Review of a minibinder against HsaB

The target is HsaB, the reductase subunit of a flavin-dependent monooxygenase from Alphaproteobacteria.

Target sequence: MTEKQFTPTPDQSTAFREALGCFGTGVTVITTNTDQGPRAITVNSFASVSLDPPLVLWCLAKDSNRFDDFNTSRHYSIHVMGQDQQEQALRFARDGKDFSHAEWAHDPARRPQLSGCLARFDCQVHAQHDAGDHLIIVGEVQKVMYRTGKGLIFKRGQFGGFADLI

The site spans a largely charged helix (Q86 to R94), a patch around F154 and F159, and a polar loop (D63 to R66). Target R17 and the stretch from I41 to N44 also form part of it.

The binder has 86 residues and meets the site with its first two helices and the loop that follows them. All structures and binding effects described here are predicted by computation, not measured.

Starting design: SNFLQELLAEALDEAESLEPEEAERFLNLFTRRMYPFFPGDMELGDGEEDSLSPEERRERRRRMREAFREFLREFREWRREYRRRQ

Each mutant is built on, and compared with, the working design, meaning the best one so far.

1. D46N, in the binder's loop, has a neutral predicted effect. The aspartate grazes target D63 and N65, and the asparagine grazes only N65. Removing a negative charge near D63 might be expected to help, but the contact seems too marginal to matter. The working design is unchanged.

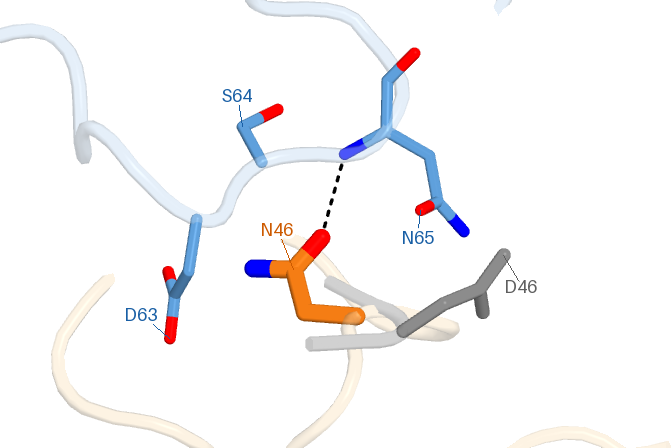
D46N beside target D63, S64 and N65, with the old side chain gray, the new one orange and target residues blue. These views use one predicted model apiece and draw its polar contacts as dashes; the description keeps to bonds found in a majority of the models.

2. For F38Q, also in the loop, the predicted effect is negative. Binder F38 makes a backbone hydrogen bond to target R17, while the mutant cannot be placed reliably on the target. Glutamine could offer the same backbone bond, so the cost may lie in losing a hydrophobic side chain. F38 stays.

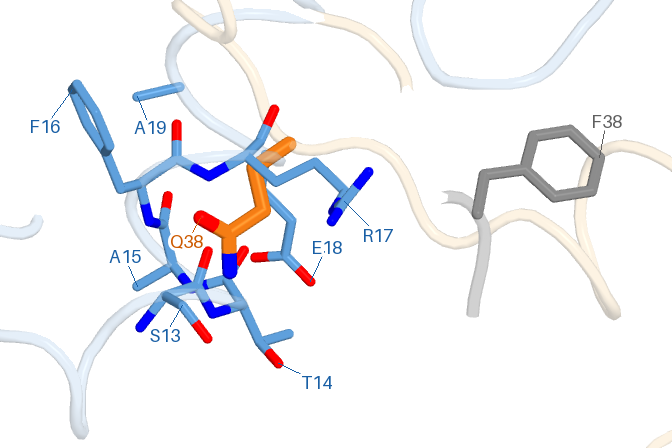
F38Q, overlaid on the earlier design's pose, with target S13 through A19.

3. A9Y and L12Y in helix 1, with R32T in helix 2, have a strongly negative predicted effect and are dropped. In the working design, A9 rests on target R94, L12 on L90, R91 and R94, and R32 on Q158, with a backbone bond to G157. The mutant's binding geometry is uncertain. Two tyrosines may crowd the target helix, but no single swap can be blamed.

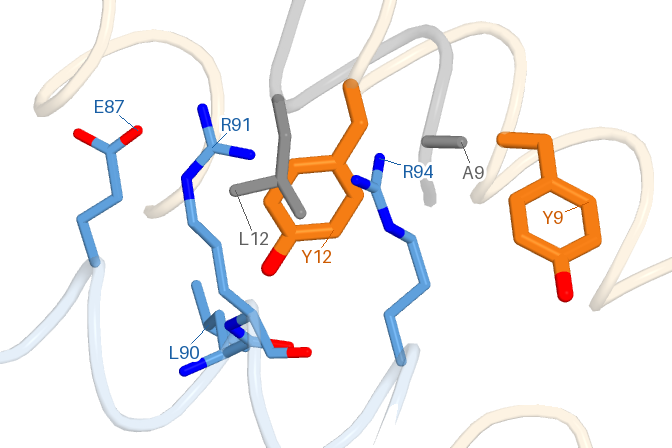
L12Y and A9Y with target E87, L90, R91 and R94.

4. Pairing A9G in helix 1 with A23R in helix 2 gives a positive predicted effect. A23 has no stable contact, whereas the arginine forms a salt bridge with target E87, despite lying near the like charge of R91. Glycine gives up most of position 9's contact with target R94. The salt bridge is a plausible explanation, although neither swap is tested alone. Both enter the working design.

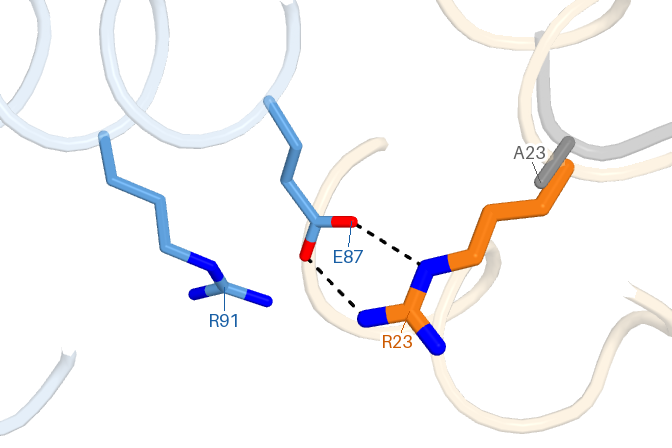
A23R with target E87 and R91.

5. The predicted effect of the loop swaps E43D, G45T and D46R is positive. The shorter acid at 43 stays against target I41 and trades its contacts with A61 for a hydrogen bond to S64 and a salt bridge to R66. T45 settles against target N65, while R46 lies along A61, D63 and S64 and pairs with the charge of D63. Better charge matching between the two loops may account for the shared gain. All three are carried forward.

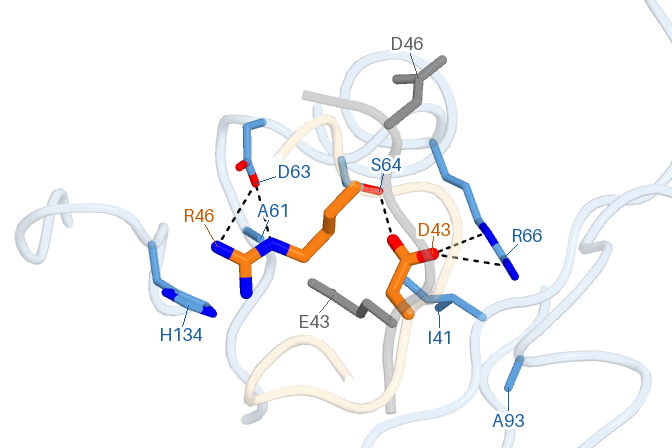
E43D and D46R with target residues including I41, A61, D63, S64 and R66.

6. F38H has a negative predicted effect and is not kept. Either ring only brushes target R17, so direct contacts explain little. Elsewhere, binder L8 and L12 gain contact with target L90, but T31 leaves target F154 and backbone bonds to Q86 and A93 disappear. Like glutamine, histidine may be too polar here.

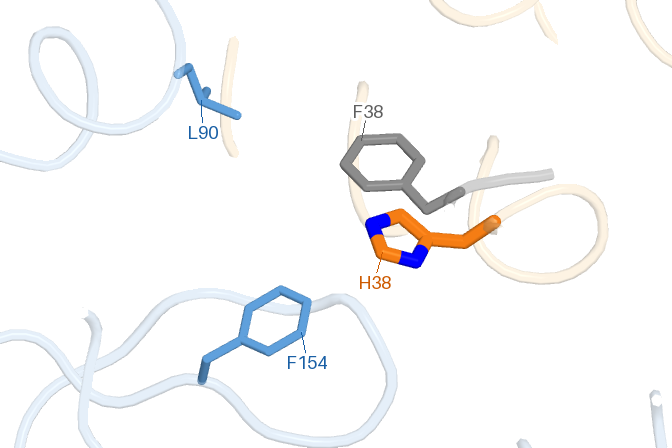
F38H with target L90 and F154.

7. With L8W in helix 1, R32Y in helix 2 and E48Y in the loop, the predicted effect is strongly negative. Locally, W8 adds packing and a hydrogen bond at target L90, Y32 rests on Q158, and Y48 skims S13 and D63 instead of R17. However, binder Q5 and T31 lose their packing against target R94 and F154, respectively. The added rings may disturb the wider fit, and none is retained.

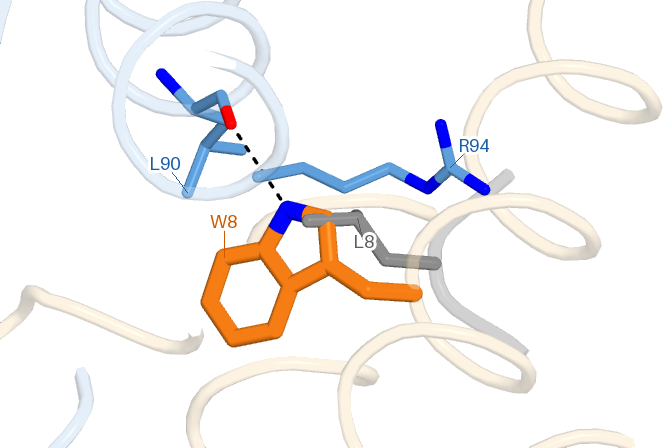
L8W with target L90 and R94.

8. E24A, in helix 2, is neutral in its predicted effect. This position hydrogen-bonds to target Q86 through its backbone, which alanine does too, so the glutamate side chain appears dispensable. The working design keeps E24.

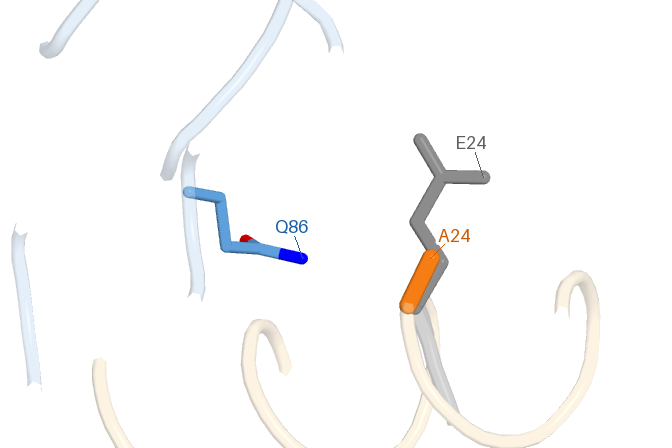
E24A with target Q86.

9. Q5K in helix 1, together with R23W and E24Q in helix 2, produces a strongly negative predicted effect. K5 still touches target R94 but loses glutamine's hydrogen bond to that residue's backbone. W23 lies against target E87 without a salt bridge, and Q24 no longer bonds to Q86. Any of these lost polar interactions could contribute, and the mutant is set aside.

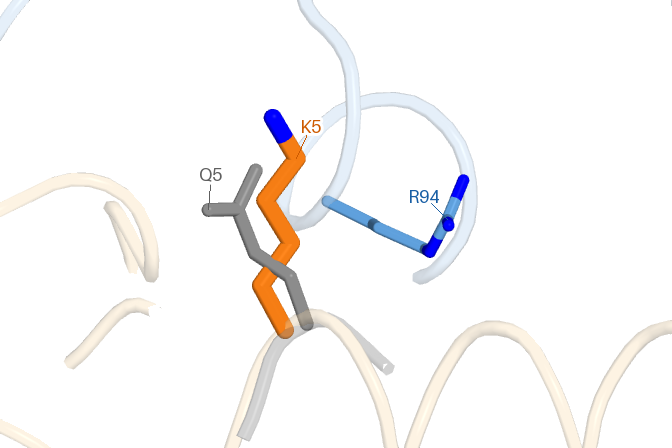
Q5K with target R94.

10. T45G restores the starting residue in the loop, and the predicted effect is positive. Where threonine leans on target N65, glycine makes a backbone-to-backbone hydrogen bond with it, probably because having no side chain allows a closer approach. This suggests that the gain in mutant 5 comes from E43D, D46R or both. G45 rejoins the working design.

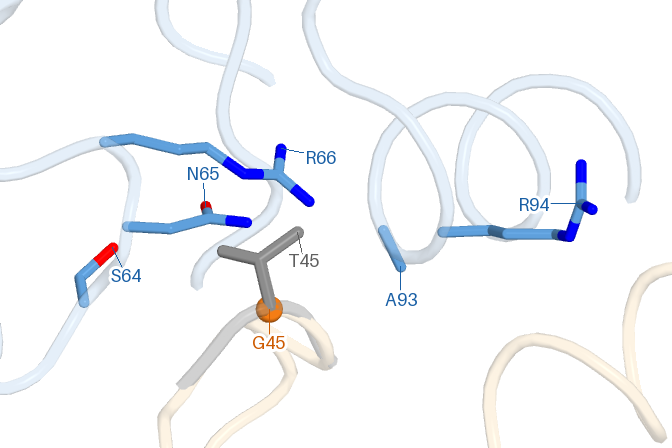
T45G with target S64, N65, R66, A93 and R94.

11. On its own, L12W in helix 1 has a strongly negative predicted effect. Leucine sits against target R91, and tryptophan reaches E87 as well, but binder G47 loses its backbone bond to target D63. The large ring may shift how the binder sits, at a cost that the extra contact does not repay. L12 stays.

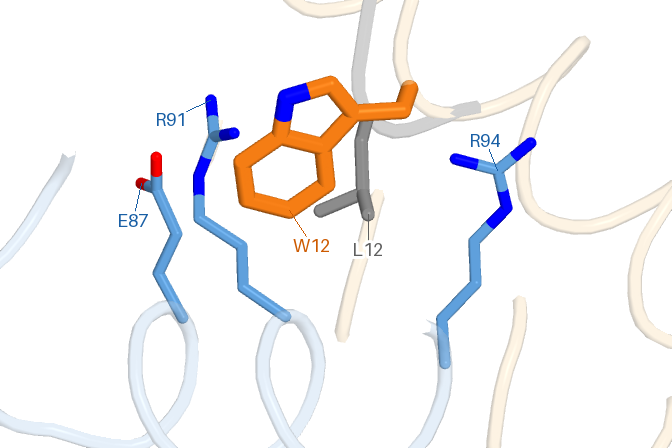
L12W with target E87, R91 and R94.

12. The predicted effect of L12Y with L27R is strongly negative, and the working design keeps both leucines. L12 contacts target R91, and L27, in helix 2, covers E87 and L90. No dependable placement emerges for the mutant. Bulk at 12 and a charge beside the hydrophobic target L90 are both possible causes.

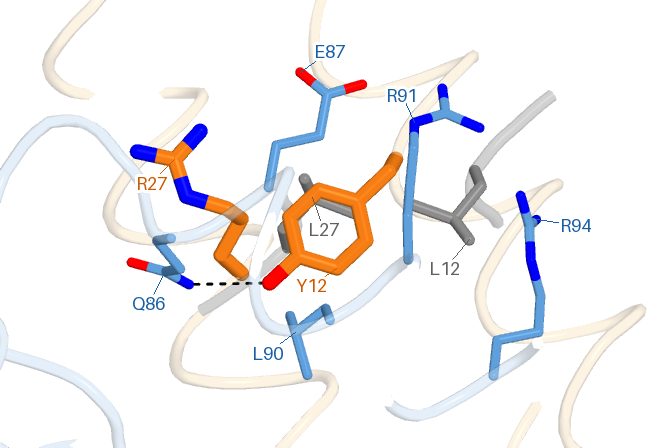
L12Y and L27R with target Q86, E87, L90, R91 and R94.

13. Combining L12Y with E16D, both in helix 1, has a strongly negative predicted effect. D16 preserves the salt bridge to target R91. Y12 spreads over target E87, L90, R91 and R94 and bonds to the R91 backbone, while binder L27 loses contact with L90. Crowding by the ring would fit the other mutants at 12, though the shorter acid may also contribute. Neither swap is kept.

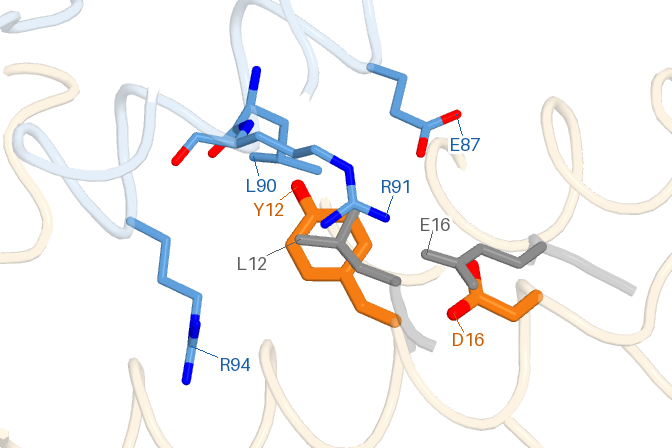
L12Y and E16D with target E87, L90, R91 and R94.

14. For F38M, the predicted effect is neutral, so F38 remains. Methionine makes the same glancing contact with target R17 and also brushes F154. Set beside glutamine and histidine, it suggests that this loop position depends more on hydrophobic character than on a ring.

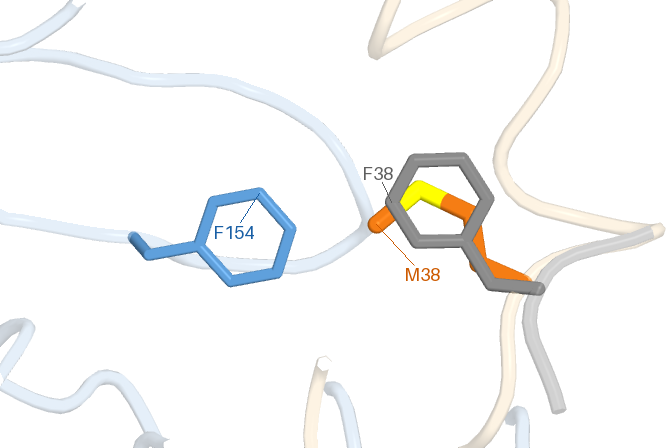
F38M with target F154.

15. Y35L in helix 2 and M42V in the loop together have a strongly negative predicted effect. L35 retains target R156 and G157 but loses F154. V42 gains target V43 but no longer reaches V27 or F159. Binder N28 and T31 also lose packing on the two target phenylalanines. The shorter side chains probably leave this hydrophobic patch underfilled, though their shares cannot be separated. Both swaps are dropped.

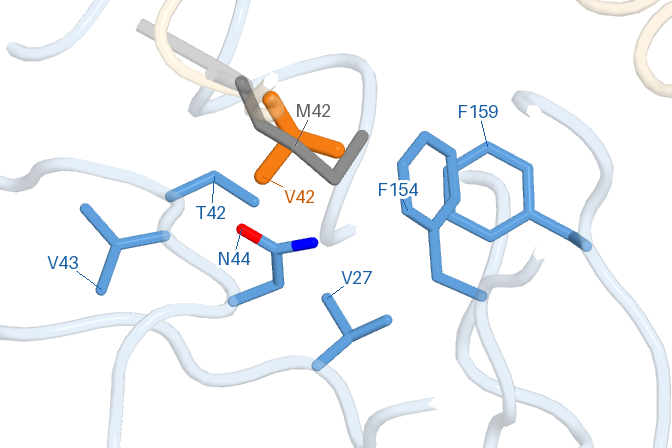
M42V with target V27, T42, V43, N44, F154 and F159.

16. G40P, in the loop, has a positive predicted effect and is adopted. Glycine hardly reaches target R17, whereas proline nestles against R17 and L20 and makes a backbone hydrogen bond to N44. Binder F38 also closes onto target F154. The ring adds nonpolar surface and may hold the loop in a shape that suits the site.

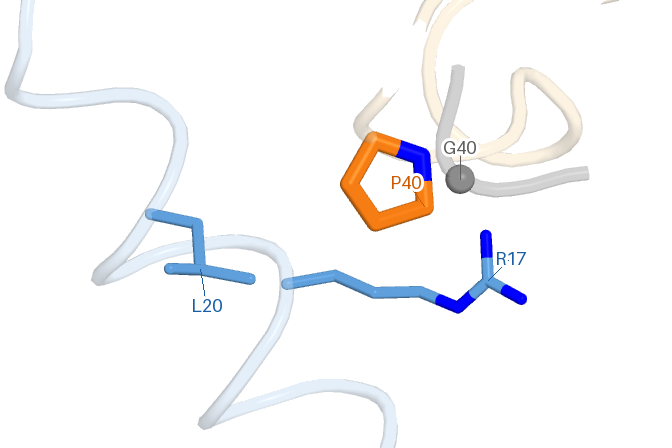
G40P with target R17 and L20.

The best design overall is mutant 16, which differs from the start by A9G, A23R, G40P, E43D and D46R. Their combined predicted effect is strongly positive, and the interface is modelled with confidence.

Final design: SNFLQELLGEALDEAESLEPEERERFLNLFTRRMYPFFPPDMDLGRGEEDSLSPEERRERRRRMREAFREFLREFREWRREYRRRQ

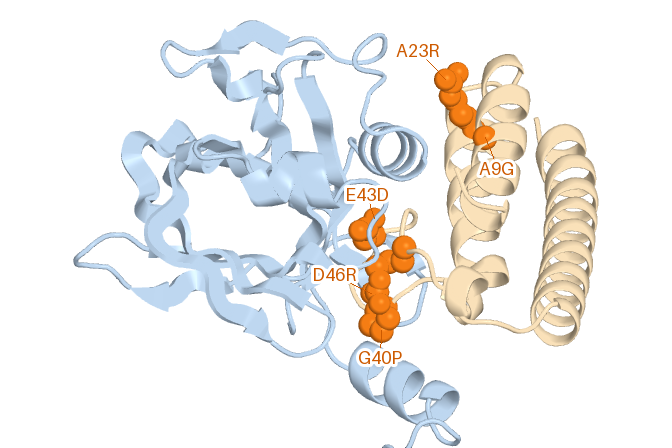
The final complex, with the target pale blue, the binder pale orange and side chains that differ from the start as orange spheres.

Against the target helix, the predictions favor moderately sized hydrophobic residues with polar partners around them. Binder L8, L12 and L27 gather on target L90, E16 and R23 pair with target R91 and E87, respectively, and Q5 bonds to the target backbone. Large rings are best avoided at 12, and possibly at 8 and 9, where they are tested only alongside other swaps.

At target F154 and F159, the predictions favor keeping the cover supplied by binder T31, Y35 and M42, without shortening the latter pair. Position 38 suits phenylalanine or methionine better than the more polar glutamine or histidine.

Along the rest of the binder's loop, they favor proline at 40, glycine at 45, and the combination of a short acid at 43 and arginine at 46 facing target S64 and D63. Across the site, they disfavor bulk that adds local contacts while loosening established ones elsewhere.